# Nanobody edits against a heavy-metal-associated domain

A glutamate on a loop stood out at the edge of an otherwise largely helical site, rich in alanine and glycine. The site belonged to a heavy-metal-associated domain-containing protein from a Gemmatimonadaceae bacterium, and the binder was a 116-residue nanobody. All structures and outcomes were computed rather than measured, so every statement about binding is a prediction.

Target sequence: MPRFVTVARIAGMRSVHCTRAVYTALASLEGVATVDVVIGQATIEHDGRATEPAIRGGVELAGYELLETSEERQRTLPLL

Starting nanobody: QVQLVESGGGLVRTGGSLRLSCAASGSVSSKSFFKWYRQAPGLQREWIATIFTRKYIDYASSVEGRFTGSRENEETVYLYLNNLEPEDTAVYYCEVILVAEFAGYWGQGTQVTVSS

Residues were numbered sequentially along each chain, not by an antibody scheme. In the starting model, the target's loop glutamate, Glu30, formed a salt bridge with binder Lys35, hydrogen-bonded to Tyr37 and rested against Trp47. The nanobody's three binding loops, CDR1 to CDR3, covered the neighboring helices. Each mutant was compared with its parent, the best design up to that point.

## 1. Positions 32 and 97

Changing serine 32 to tyrosine and isoleucine 97 to aspartate had a strongly negative predicted effect. In the parent, Ser32 of CDR1 grazed target Leu61, and Ile97 of CDR3 lay against target Ser28. The mutant could not be placed reliably on the target. Added bulk or a partly buried charge might have been responsible, but the two edits were not separated.

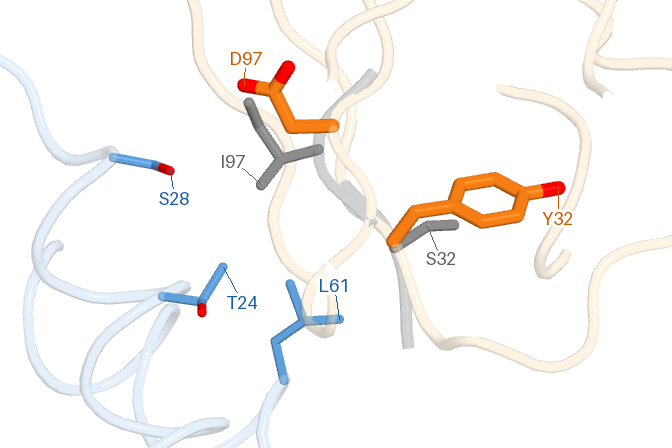
Serine 32 to tyrosine and isoleucine 97 to aspartate near target Thr24, Ser28 and Leu61, with old side chains in gray, new ones in orange and target residues in blue. Only one of the repeated predictions is pictured each time, with dashes for its possible hydrogen bonds; a bond that most other predictions lack is treated as absent in the text.

## 2. Position 102

Phenylalanine 102 to proline, in CDR3, left predicted affinity about the same. The ring had covered target Arg20 and Thr24, whereas proline made no lasting contact. Binder Phe52 and Thr53 gained contact with target Leu61, but Tyr37 lost its hydrogen bond to Glu30, Lys35 its packing against Glu30, and Ile97 its contact with Ser28. Gains and losses may have canceled, and the parent was kept.

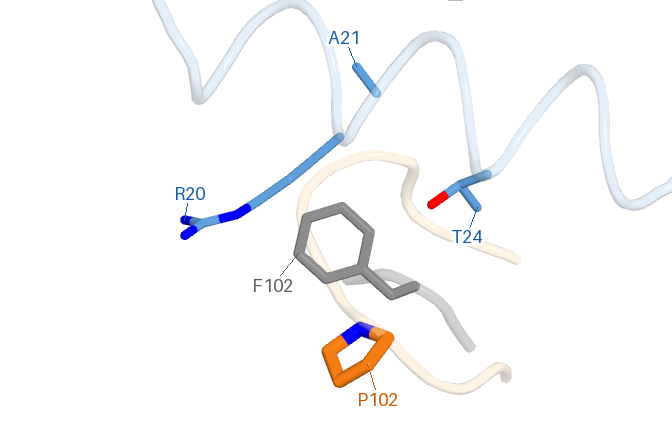
Phenylalanine 102 to proline beside target Arg20, Ala21 and Thr24.

## 3. Positions 30 and 102

Predicted affinity was far lower with serine 30 to tryptophan and phenylalanine 102 to lysine. Binder Ser30, in CDR1, had only brushed target Leu61, while Phe102 had met Arg20 and Thr24. No dependable binding arrangement emerged. Tryptophan might have crowded CDR1, or lysine might have been repelled by Arg20, but neither could be blamed alone.

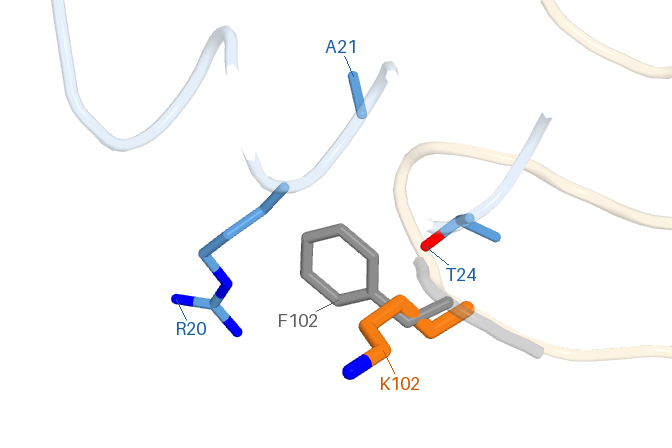
Phenylalanine 102 to lysine beside target Arg20, Ala21 and Thr24.

## 4. Positions 33 and 100

The predicted effect of phenylalanine 33 to leucine with alanine 100 to leucine was positive. In CDR1, Leu33 kept the ring's contacts with target Ser28 and Leu61 but not Ala25. In CDR3, Leu100 lightly touched target Ala21, where alanine had made no stable contact. Binder Thr53 and Val99 also came to rest against Leu61, suggesting a closer nonpolar fit around that leucine. The gain belonged to the pair, and both edits were carried forward.

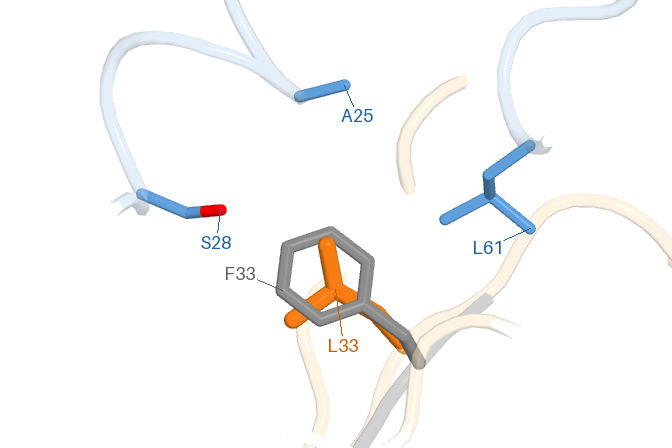
Phenylalanine 33 to leucine among target Ala25, Ser28 and Leu61.

## 5. Position 32

Serine 32 to alanine gave higher predicted affinity, and this mutant became the parent. Both side chains only skimmed target Leu61, so the contacts did not explain the gain. Removing a hydroxyl while keeping the residue small may have suited the nonpolar surroundings or the shape of CDR1.

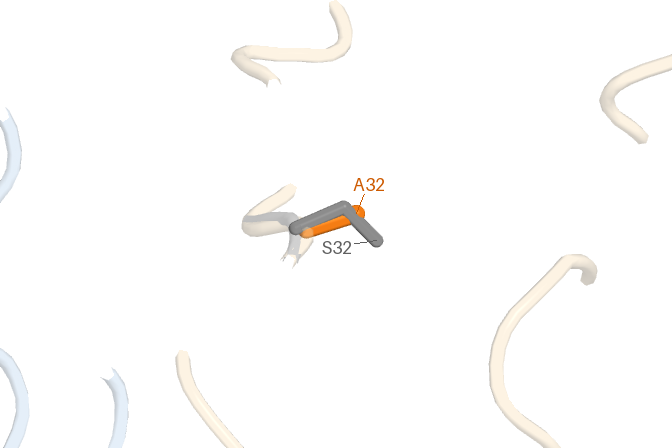
Serine 32 to alanine, with no target residue close enough to be drawn.

## 6. Position 31

With lysine 31 to tryptophan, predicted affinity was much lower. This CDR1 lysine had lightly touched target Leu61, Ala62 and Gly63, where a helix gave way to a loop. The mutant had no credible placement on the target. A flexible lysine can turn its charge toward water, and a broad, rigid ring may have found no comparable way to fit.

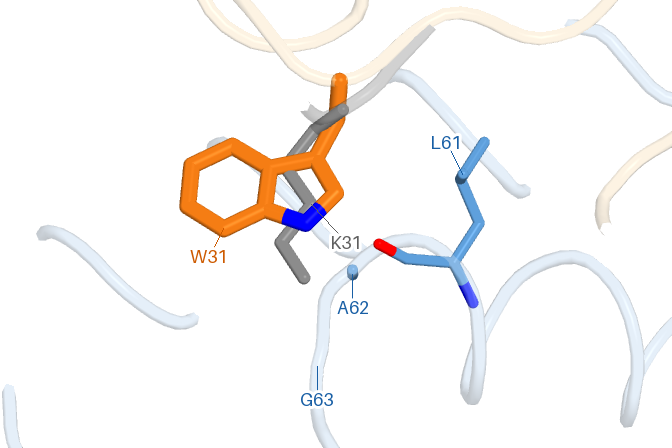
Lysine 31 to tryptophan near target Leu61, Ala62 and Gly63.

## 7. Position 52

Phenylalanine 52 to tyrosine, in CDR2, had a negative predicted effect. Phe52 lay against target Leu29, Gly57 and Gly58, where the glycines left the helix backbone open to a flat ring. Tyrosine kept those contacts and also reached Ala54. Its hydroxyl gained no hydrogen bond to the target, so shielding it from water may have cost more than the added contact returned.

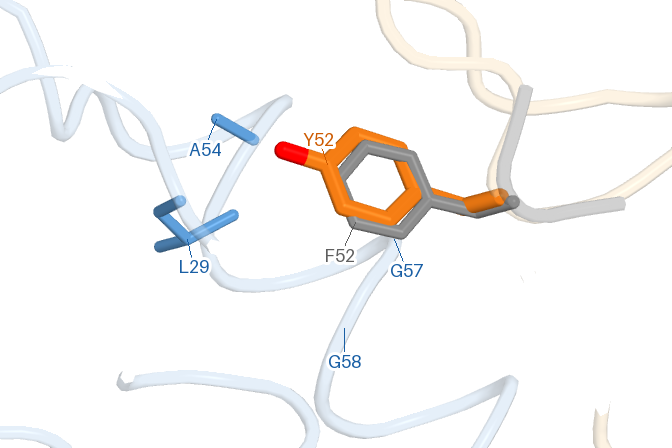
Phenylalanine 52 to tyrosine against target Leu29, Ala54, Gly57 and Gly58.

## 8. Position 56

Predicted affinity was lower for tyrosine 56 to valine. In the parent, this CDR2 tyrosine stretched across target Arg56, Gly57 and Glu60, whereas valine retained only Gly57. The short, branched side chain apparently could not replace a ring that spanned the glycine and the long side chains around it.

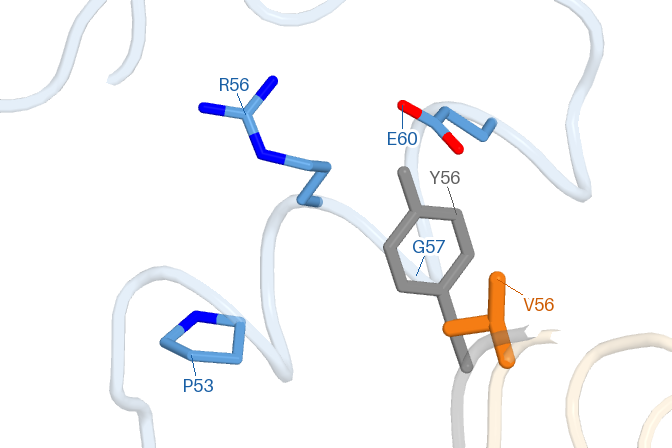
Tyrosine 56 to valine near target Pro53, Arg56, Gly57 and Glu60.

## 9. Position 58

Aspartate 58 to asparagine had a positive predicted effect and was carried forward. At this CDR2 position, aspartate had made only glancing contact with target Ala54, while asparagine settled against it. The amide kept nearly the same shape but removed the charge and added a hydrogen-bond donor, which probably eased a close approach to the helix.

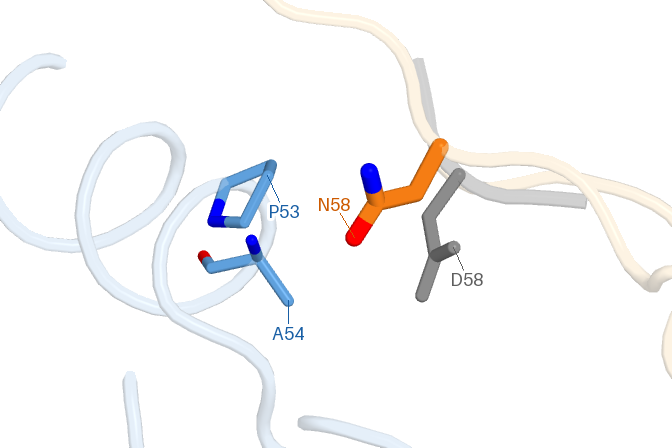
Aspartate 58 to asparagine beside target Pro53 and Ala54.

## 10. Position 104

Glycine 104 to serine made no appreciable difference to predicted affinity. Neither residue at this CDR3 position held a contact with the target, consistent with a small side chain being tolerated outside the interface. The edit was not adopted.

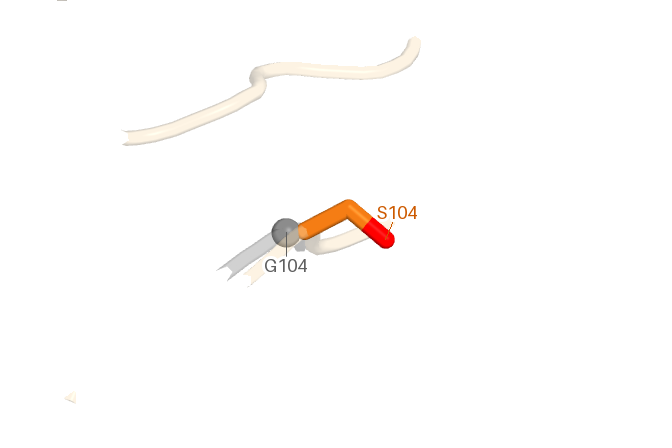
Glycine 104 to serine, with no target residue within drawing range.

## 11. Position 52

The predicted effect was strongly negative for phenylalanine 52 to histidine. The smaller, more polar ring stayed over target Gly57 and Gly58 but lost Leu29. Elsewhere, binder Tyr56 gained a hydrogen bond to target Glu60, and Val99 gained Leu61 while losing Thr24. The new contacts did not compensate. Together with the tyrosine mutant, this suggested that the patch preferred a fully nonpolar ring.

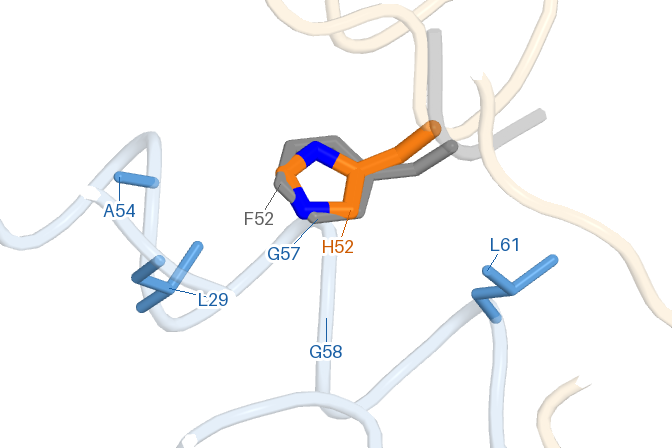
Phenylalanine 52 to histidine among target Leu29, Ala54, Gly57, Gly58 and Leu61.

## 12. Positions 56 and 99

Combining tyrosine 56 to methionine with valine 99 to glycine gave much lower predicted affinity. Tyr56 had covered target Arg56, Gly57 and Glu60, and Val99 in CDR3 had rested on Thr24 and Ala25. The modeled mutant found no trustworthy position. The edits removed a ring from one helix and a nonpolar side chain from the other, and their separate costs remained unknown.

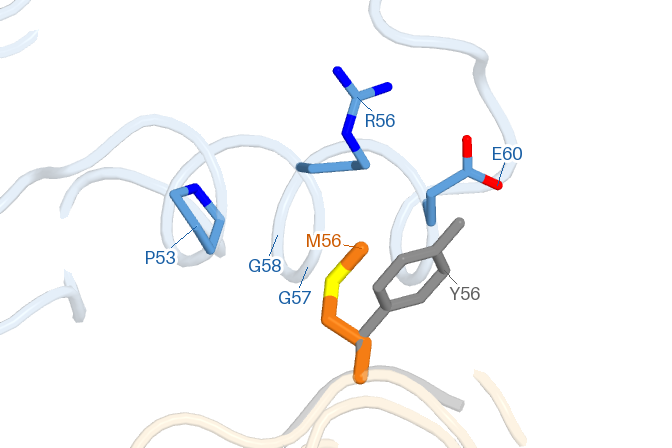
Tyrosine 56 to methionine, laid onto the parent's pose, near target Pro53, Arg56, Gly57, Gly58 and Glu60.

## 13. Position 58

Asparagine 58 to histidine resulted in lower predicted affinity. Histidine still lay against target Ala54, but binder Val99 lost its contact with Thr24. The larger ring may have shifted the nanobody. With aspartate also less favorable, the position appeared to suit a compact, neutral amide.

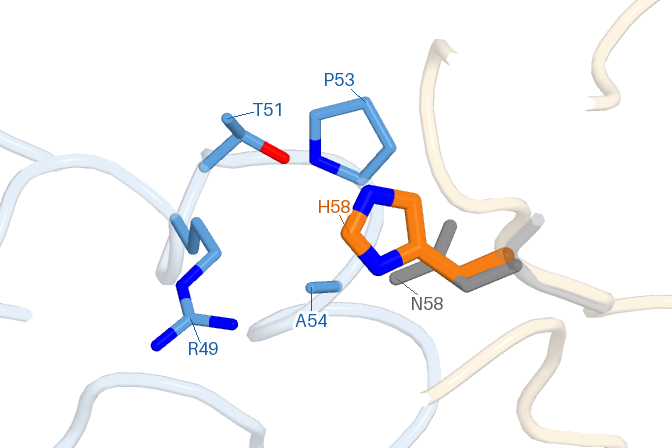
Asparagine 58 to histidine near target Arg49, Thr51, Pro53 and Ala54.

## 14. Position 102

Predicted affinity was higher with phenylalanine 102 to alanine, which became the parent. The ring had been resting on target Tyr23 and Thr24, whereas alanine only grazed Thr24, so lost contact alone could not explain the gain. As the proline mutant had suggested, the ring seemed dispensable. Alanine may have relieved crowding without restricting the CDR3 backbone as proline would.

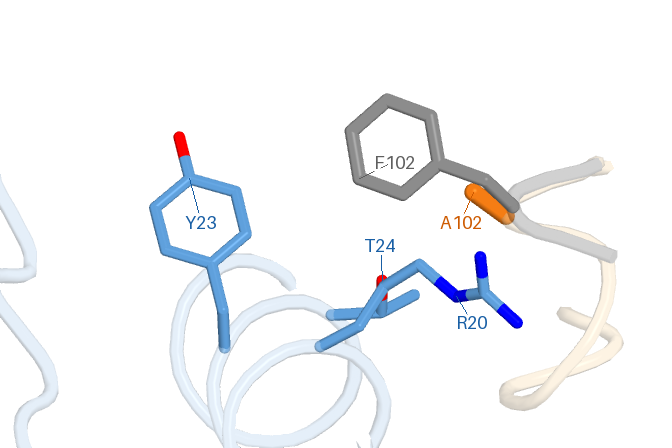
Phenylalanine 102 to alanine near target Arg20, Tyr23 and Thr24.

## 15. Position 104

On the new parent, glycine 104 to serine had an essentially neutral predicted effect. The position again stayed clear of the target. Binder Tyr37 lost its hydrogen bond to target Glu30 without an evident net penalty, and glycine was retained.

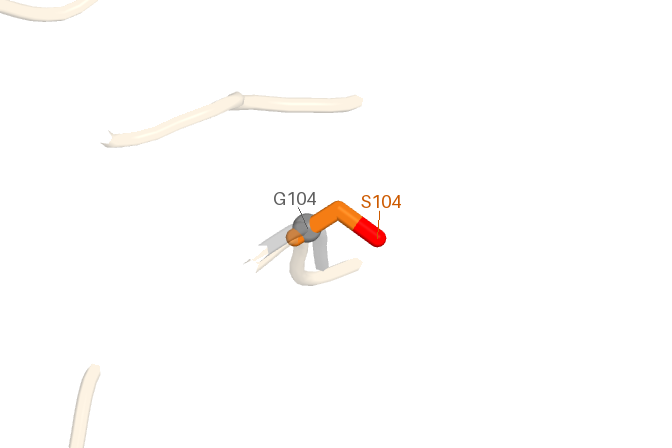
Glycine 104 to serine, with no target residue near enough to show.

## 16. Position 97

Isoleucine 97 to asparagine gave far lower predicted affinity. Isoleucine had lightly touched target Thr24 and Ser28, and asparagine brushed only Ser28. So small a change in contacts hardly accounted for the loss. The branched, nonpolar side chain may have supported CDR3 or filled a sheltered space, a reading also compatible with the earlier mutant containing Asp97.

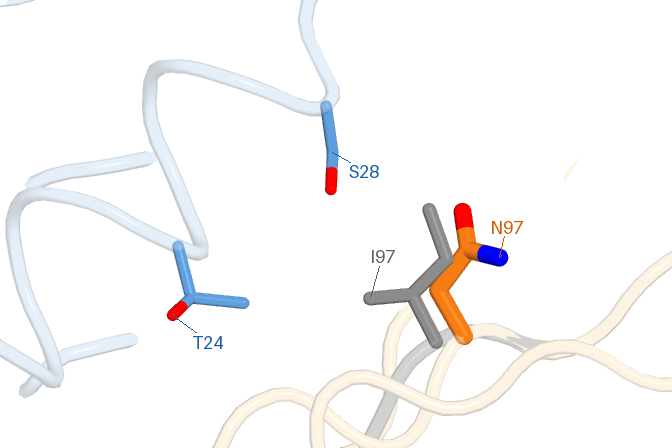
Isoleucine 97 to asparagine beside target Thr24 and Ser28.

## 17. Position 100

Predicted affinity was about unchanged by leucine 100 to methionine. Both side chains skimmed target Arg20 and Ala21, suggesting that this edge of the interface accepted either medium-sized nonpolar residue. Leucine stayed.

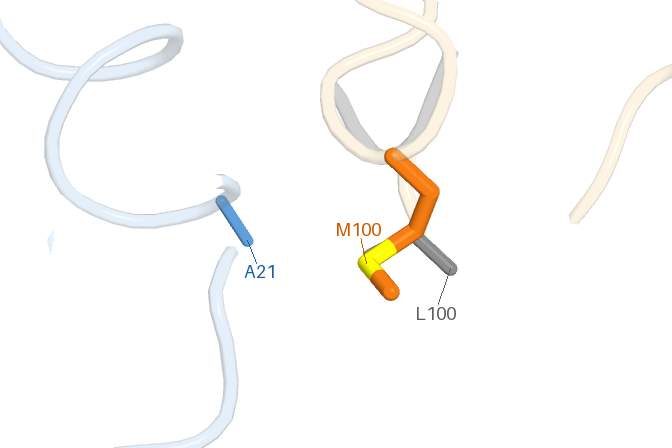
Leucine 100 to methionine beside target Ala21.

## 18. Position 33

Leucine 33 to proline had a large negative predicted effect. Leu33 had been seated against target Leu61, and the mutant yielded no reliable complex. Proline has less reach than leucine or phenylalanine and lacks a backbone amide hydrogen, so it may have both removed that contact and distorted the base of CDR1.

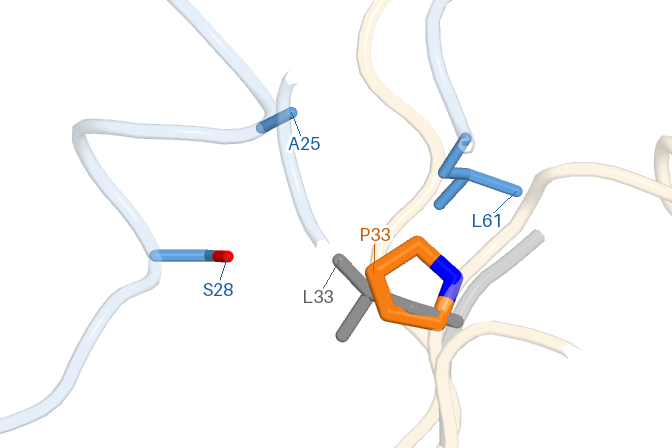
Leucine 33 to proline, laid onto the parent's pose, near target Ala25, Ser28 and Leu61.

## The best design and what the target favored

The best design was mutant 14, which carried serine 32 to alanine, phenylalanine 33 to leucine, aspartate 58 to asparagine, alanine 100 to leucine and phenylalanine 102 to alanine. Its predicted affinity was far higher than that of the starting nanobody, although confidence in the modeled interface was moderate.

Final nanobody: QVQLVESGGGLVRTGGSLRLSCAASGSVSSKALFKWYRQAPGLQREWIATIFTRKYINYASSVEGRFTGSRENEETVYLYLNNLEPEDTAVYYCEVILVLEAAGYWGQGTQVTVSS

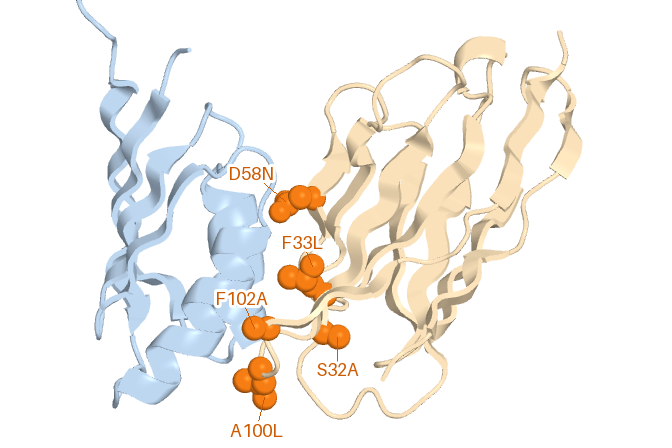
The final complex, with the target in pale blue, the binder in pale orange and side chains that differ from the start as orange spheres.

In the final model, binder Lys35, Tyr37 and Trp47 still surrounded target Glu30, and Lys35 also hydrogen-bonded to the backbone of Ser28. These binder residues were never edited, so their importance was inferred from structure alone. Binder Leu33, Thr53 and Val99 gathered around target Leu61, with Val99 also reaching Ala21 and Ala25, and Lys31 lay against Ala62.

The predictions favored a nonpolar ring at binder position 52 over target Leu29, Gly57 and Gly58, and tyrosine at 56 across Arg56, Gly57 and Glu60. They favored a neutral amide at 58, where asparagine hydrogen-bonded to the backbone of target Ala54 in the final model. They also supported alanine at 32 and 102, isoleucine at 97 and, as a pair, leucines at 33 and 100, with methionine tolerated at 100. They argued against tryptophan at 31, proline at 33, polar rings at 52, a short side chain at 56, aspartate or histidine at 58 and a polar residue at 97.